# Swaps in an antibody Fv modelled against a DUF1484 family protein

The target was a DUF1484 family protein from Oxalobacteraceae, or possibly one domain of it. The site lay on its helices, where acidic and basic side chains were interspersed with hydrophobic ones.

Target sequence: MLQANDIQHRFHLLEQAIGQASQACSAERSVPGELRDSIRRLDLHSDTAKEVLLSQDQPRIHKLMHDMERLSERARQVCINVPHLSAHMRGAVSYMHGQLMELKRDLRINN

Starting Fv: VH: EVQLVQSGAEVKKPGASVKVSCKASGYTFTSHDMHWVRQAPGQGLEWIGGIITKYGDTYYRRKFQGRVTMTADTSTSTVYMELSSLRSEDTAVYYCARLPDYYYYSGGTSGYWGQGTLVTVSS VL: DVQVTQSPSSLSASVGDRVTITCRSSQSLLDDLDTNALSWYLHKPGKAPQLLIYDASNRASGVPDRFSGSGSGTDFTLTISSLQPEDFATYYCLQGVEIPLTFGQGTKVEIK

This is the structural model for those sequences.
């Protein structure tokens, strides 16, 4: 019960972080296509995540978290490799990645 | 329970347009893309295109580019496909469907189809 | 565009037979998230297509154990271990690795 509430709260923080990264991406006129694509796919994957998390189907949950981690790591790597991106964009991606890693950690504790 | 309910059969003349609706229920409408597939008599399944319901972005098979328009209305959870300049070879059953796609996580949540809409194009 | 080709285009079989259908793609269907983006559908006249297998090998909810999918990369197989009367239909594979999404030509499974 208490751990389920912690997961929902952690997921809400992740959703907010993805939204902030998406907004930063829209404000950046020269966003590399790979970064824009990764953030969009993260946003859309997270929209189905509530259904998947509620299913308690561990293989589906693990696959979803794996996919989101791969996408988030791509976004992070673009920020490393493209030094002229704004501090706002870099900060949003870094924060989003951190929230995803926290959710991944909490899901392993609860499993 | 996920349901996709399409508008009824249409009979059209060559050169006209048709607009088919697909109303989604039983899930968060913006959590999946919507795709359109058709089957002409005696033919296989043919993908027409899709729409990212959350953003409204569309992507179409080249042969339909310029003749097809897909839109989404999030307030009614409904997707529309409009096909213009109809020809007799556009006679087919048209389906909306949640298919595996690049943008959304689809592990086991795809595979829902509308009942199909027969569009007949004849003089 | 990715082309997918099914084999055979039709077959005749009896109830209880083991049926194997193949789908071959013009390029790898392993996507950038390590998923073999190949699905199998069953389609009967007058009904919507029904998902049988997703991600090459995962059975969709409610699909009987007699249906199995295998393969990776470019070569994929749908197997029906013991054909039942309700299995006489046309089967399609669908690649989901890139737009445009493409179906195989279909395999019609008929009663002998």

Binder residues are marked HC (heavy chain) or LC (light chain) and numbered sequentially along each chain; unmarked residues belong to the target. All structures and binding outcomes were computed, not measured. Each variant was built on and compared with the best design so far, called the reference, which was initially the starting Fv.

## HC Y105D + HC T109Y

In CDR-H3, HC Y105 lay against H45, V52, K63 and L64 and hydrogen-bonded to the R60 backbone, while HC T109 grazed E51 and R60. Introducing aspartate and tyrosine, respectively, greatly decreased predicted affinity. The variant could not be placed reliably on the target. A short, charged side chain probably suited this partly hydrophobic patch poorly, although added bulk at HC 109 may have contributed.

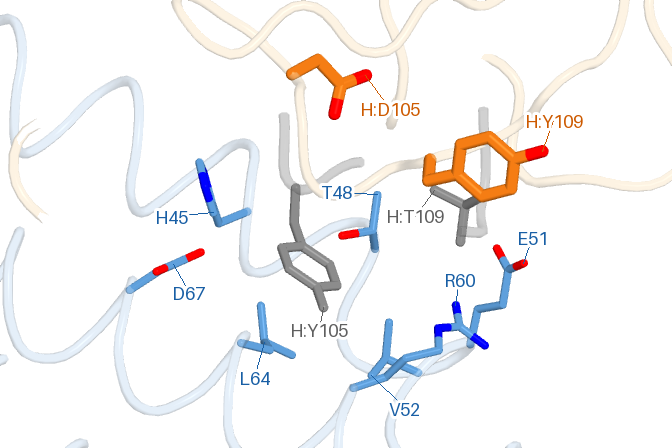
HC Y105D + HC T109Y overlaid on the reference pose near H45, E51, V52, R60 and L64, with old side chains gray, new ones orange and target residues blue. Only one of the repeated predictions is pictured each time, with dashes for its possible hydrogen bonds; the discussion ignores those that don't recur across predictions.

## HC Y104F + LC D31S

HC Y104 rested on L44, whereas LC D31 in CDR-L1 had no consistent target contact. Once both swaps were made, the Fv was predicted to bind far more loosely. No dependable binding geometry emerged. The original contacts did not explain this, since phenylalanine kept the aromatic ring available to L44.

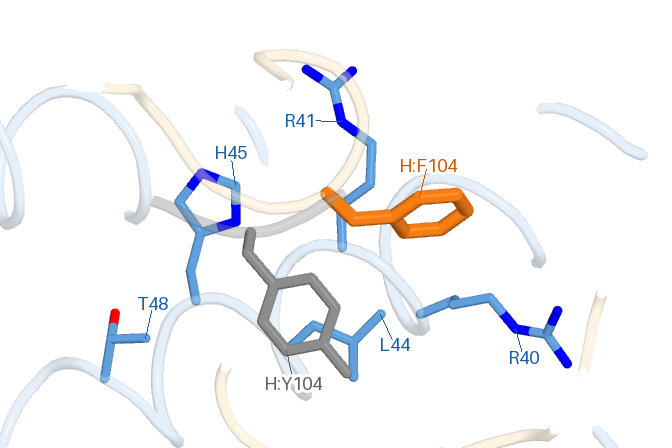
HC Y104F overlaid on the reference pose near L44, H45 and T48.

## HC G107D + LC L33V

The HC G107 backbone hydrogen-bonded to R60; LC L33 touched D67 and L71 and made a backbone hydrogen bond to K63. The result for this pair was a large deterioration in predicted binding. The variant's position was uncertain. Replacing glycine may have restricted the CDR-H3 backbone, or the shorter valine may have fallen short of L71.

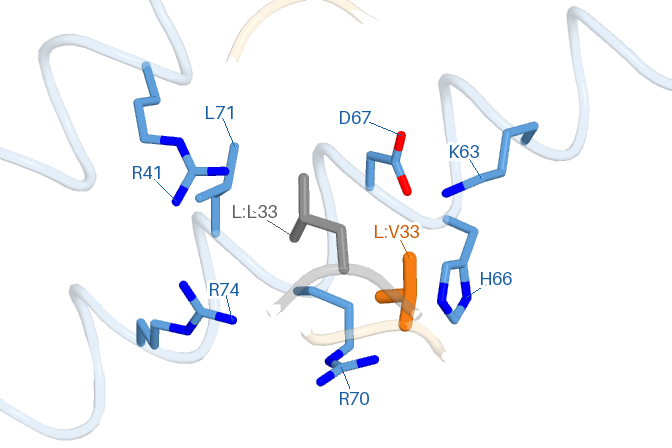
LC L33V overlaid on the reference pose near K63, D67 and L71.

## HC Y105L + HC G107E

HC Y105 covered the patch around V52 and L64, and both it and HC G107 hydrogen-bonded to R60. Introducing leucine and glutamate sharply lowered computed affinity. The complex was too uncertain to assign contacts. Leucine was hydrophobic but lacked tyrosine's flat ring and hydroxyl, and losing glycine may also have distorted the loop.

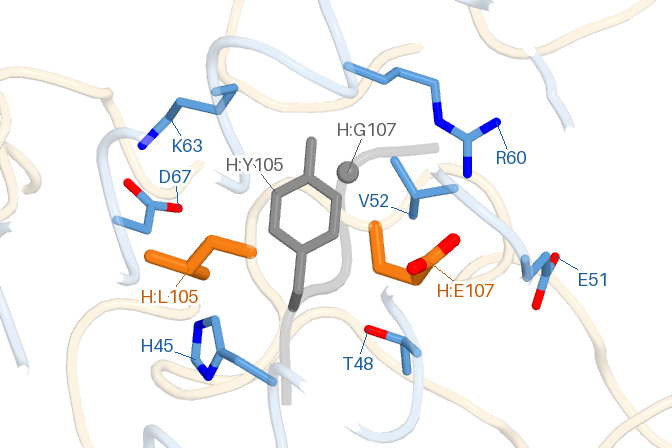
HC Y105L + HC G107E overlaid on the reference pose near H45, V52, R60 and K63.

## HC Y55W + HC Y105D

HC Y55 in CDR-H2 lay against R40 and L44 and hydrogen-bonded to D43, while HC Y105 occupied the patch between H45 and L64. With tryptophan and aspartate in place, the Fv was expected to bind much more weakly. No reliable arrangement was found. The recurrence of HC Y105D pointed toward the aspartate, although it was never tested alone.

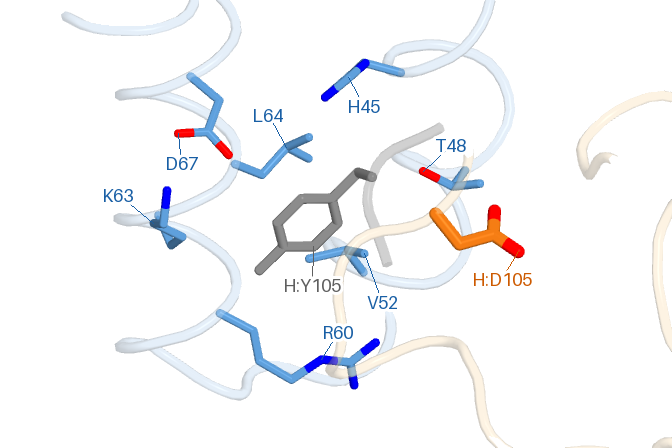
HC Y105D overlaid on the reference pose near H45, V52, K63 and L64.

## HC D33S + HC Y104F

HC D33 in CDR-H1 made no regular contact with the target, and HC Y104 touched L44. For this combination, predicted binding improved, and the variant became the reference. HC S33 likewise had no steady partner, and HC F104 stayed on L44, so contacts at these positions did not explain the gain. Removing a charge and a hydroxyl may have made the surface easier to bury. The result also cast suspicion on LC D31S in the earlier pairing with HC Y104F.

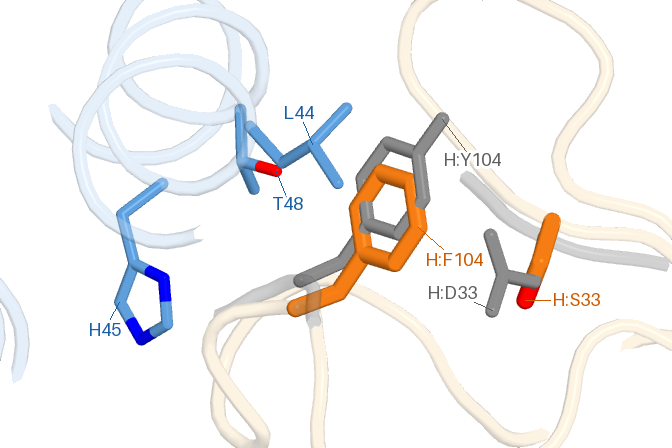
HC D33S + HC Y104F shown with L44, H45 and T48.

## HC Y55N + HC Y102E

HC Y55 engaged R40, D43 and L44, while HC Y102 in CDR-H3 both rested against and hydrogen-bonded to D37 and R41. Introducing asparagine and glutamate greatly reduced predicted affinity.

HC N55 kept no stable contact, and HC E102 formed a salt bridge with K63 but sat near the like-charged D67. HC I52 and HC K54 left L44, and HC D57 lost its salt bridge to R40, while HC H32 gained contact with T48 and HC T109 with R60. This pattern suggested that the Fv had shifted once the rings were gone.

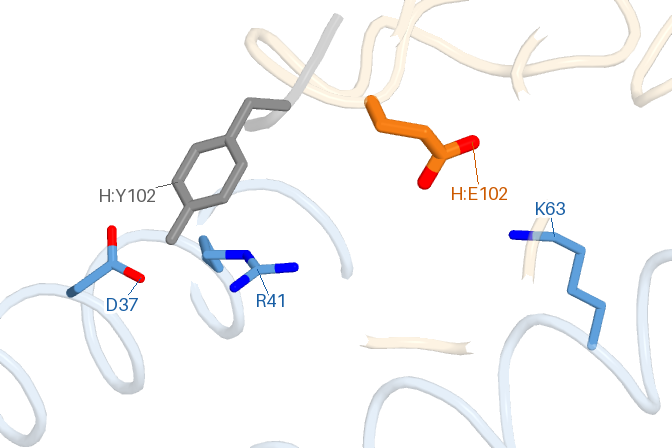
HC Y102E shown with D37, R41 and K63.

## HC Y55F + LC T35I

These swaps removed the hydroxyls of HC Y55, which hydrogen-bonded to D43, and LC T35, which hydrogen-bonded to K63. Once they were made, the modelled Fv bound far more loosely. Its placement was unreliable. Losing either polar contact could have been responsible, as could crowding by isoleucine.

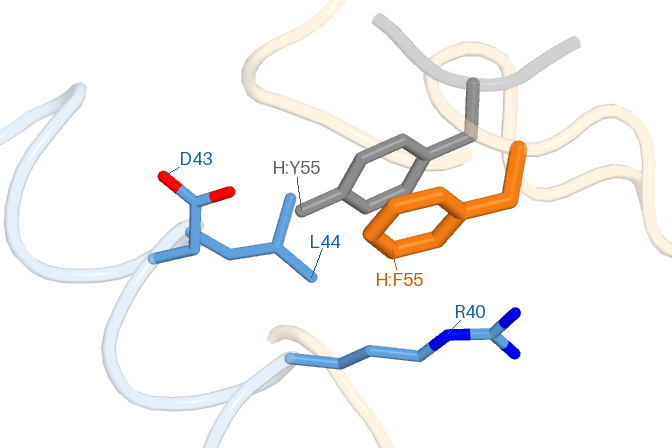
HC Y55F shown with R40, D43 and L44.

## HC S31I + LC D32Q

HC S31 touched D47; LC D32 formed salt bridges with R41 and R74 and a backbone hydrogen bond to R70. The outcome here was a steep decline in predicted binding. HC I31 still touched D47, but LC Q32 retained only the backbone bond.

In CDR-H3, HC Y103 gained contacts with D37 and R41 but lost its bond to H45, HC Y102 lost its bond to D37, and HC Y105 left V52. Removing the negative charge beside the arginines was the likeliest cause, though the swaps were not separated.

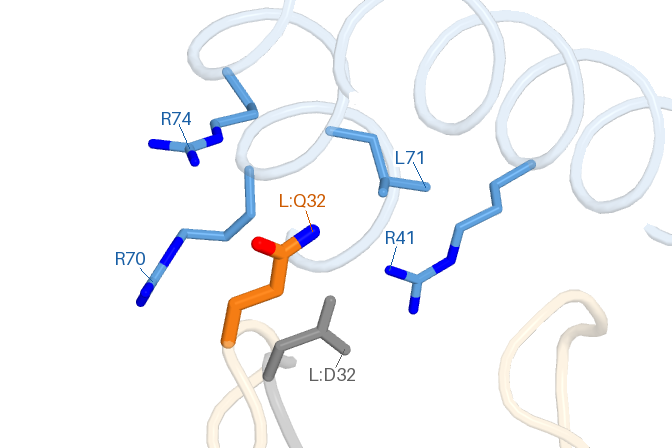
LC D32Q shown with R41, R70 and R74.

## HC F104Y + HC Y105F

HC F104 lay on L44, and HC Y105 contacted H45, T48, V52, K63 and L64 while bonding to the R60 backbone. Introducing this exchange of aromatic residues decreased computed affinity. HC Y104 stayed on L44, but HC F105 touched only K63; HC Y103 gained contact with R41 and lost its bond to H45. The hydroxyl of HC Y105 had probably held its ring across the wider patch.

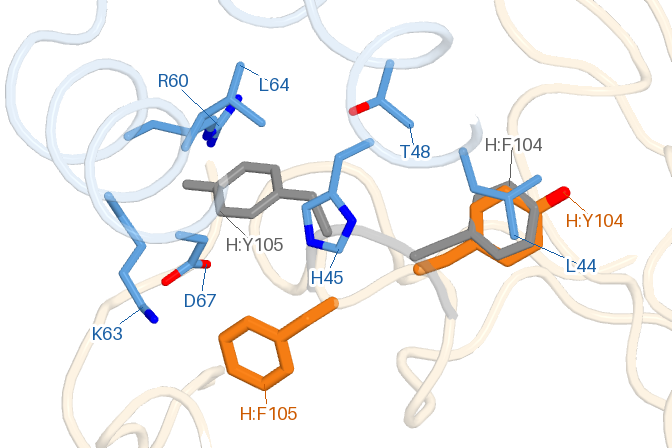
HC F104Y + HC Y105F shown with L44, H45, R60, K63 and L64.

## HC R98Q + HC Y102R

In the reference, HC R98 in CDR-H3 formed a salt bridge with E51, and HC Y102 engaged D37 and R41. Once both were replaced, the Fv was predicted to hold the target much less tightly. No trustworthy complex resulted. Glutamine could not preserve the salt bridge, and the new arginine may have been repelled by R41.

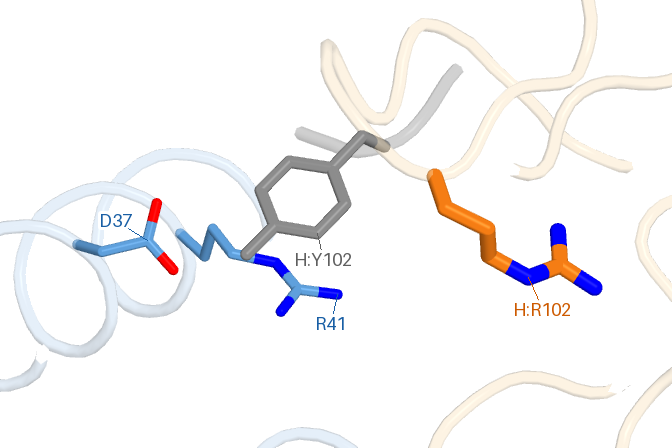
HC Y102R overlaid on the reference pose near D37 and R41.

## HC K54Y + HC Y55G

HC K54 formed salt bridges with D43 and D47 and touched L44, next to HC Y55 on R40, D43 and L44. For these CDR-H2 swaps, predicted binding deteriorated severely. The variant's orientation was unresolved. The loop had probably suffered from losing both its charge match to the aspartates and the ring at HC 55.

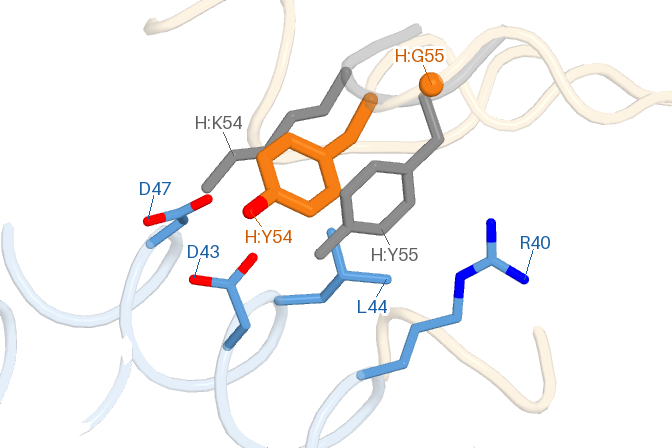
HC K54Y + HC Y55G overlaid on the reference pose near R40, D43, L44 and D47.

## LC E98Q + LC I99P

Neither LC E98 nor LC I99, both in CDR-L3, consistently touched the target. Introducing glutamine and proline increased predicted affinity, and this variant became the reference. The new residues also lacked steady contacts; elsewhere, HC Y103 gained packing against R41 and LC L33 lost its backbone bond to K63. These changes offered no clear explanation, though a stiffer loop or reduced negative charge may have helped indirectly.

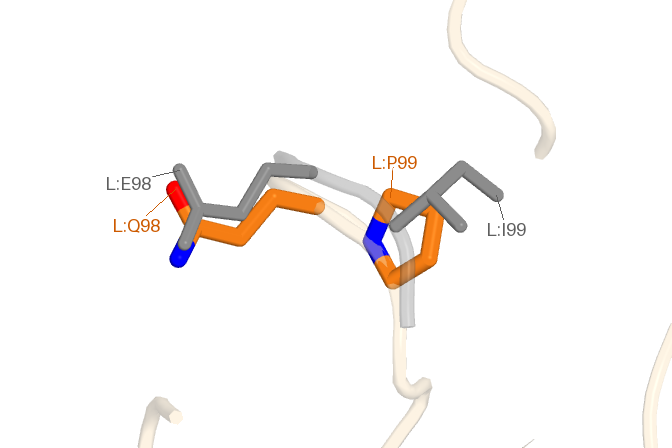
LC E98Q + LC I99P, with no target residue near enough to be drawn.

## HC Y55F + HC F104Y

HC Y55 lay against R40 and L44 and bonded to D43, while HC F104 touched L44. With both swaps in place, the Fv was predicted to bind about as before, and the reference was retained. Both rings kept their packing, although the D43 bond disappeared. HC K54 gained packing against D47 and LC T35 against K63, while HC Y103 left R41.

The rings therefore appeared to matter more than the hydroxyls at these positions. This made LC T35I the likelier cause of the earlier loss alongside HC Y55F, although the backgrounds differed.

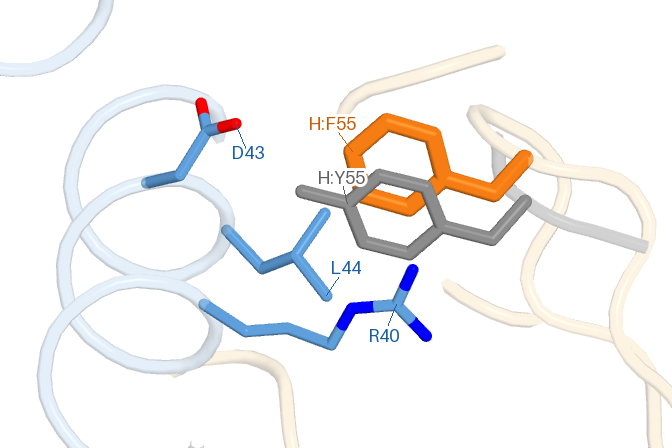
HC Y55F shown with R40, D43 and L44.

## HC D33S + HC Y104F + LC E98Q + LC I99P

The best design carried these four swaps. It was predicted to bind far better than the starting Fv, and its interface was modelled with confidence.

Final Fv: VH: EVQLVQSGAEVKKPGASVKVSCKASGYTFTSHSMHWVRQAPGQGLEWIGGIITKYGDTYYRRKFQGRVTMTADTSTSTVYMELSSLRSEDTAVYYCARLPDYYFYSGGTSGYWGQGTLVTVSS VL: DVQVTQSPSSLSASVGDRVTITCRSSQSLLDDLDTNALSWYLHKPGKAPQLLIYDASNRASGVPDRFSGSGSGTDFTLTISSLQPEDFATYYCLQGVQPPLTFGQGTKVEIK

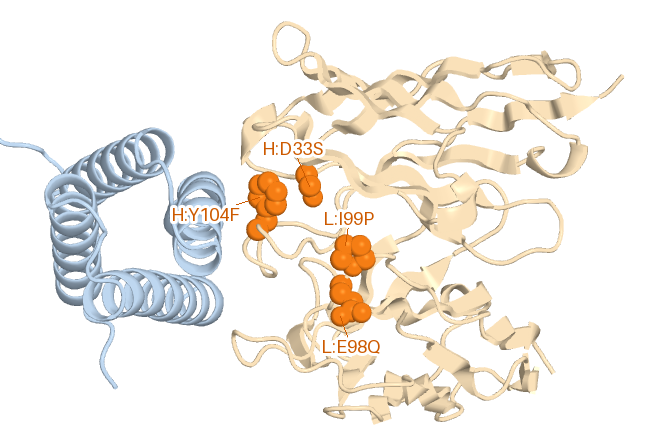
The whole final complex, with the target pale blue, the binder pale orange and side chains that differ from the start as orange spheres.

## What the predictions favored

The predictions favored an aromatic core flanked by complementary charges, although paired swaps left individual contributions inferred. Tyrosine was preferred at HC 105, spanning the V52 and L64 patch and reaching the R60 backbone, and at HC 102, against D37 and R41. Rings at HC 55, HC 103 and HC 104 surrounded L44, with either tyrosine or phenylalanine apparently acceptable at HC 55 and HC 104.

Around this core, the favored design kept basic HC K54 opposite D43 and D47 and HC R98 opposite E51. Acidic HC D57, LC D32 and LC D34 faced the target's arginines. Flexible HC G107, hydrophobic LC L33 and polar LC T35 were also retained.

The predictions disfavored replacing core rings with small, aliphatic or charged residues, removing salt bridges, and placing an acid at HC 107; LC D31S and LC T35I were also suspect. Predicted gains came from preserving the main contacts while altering residues largely outside them.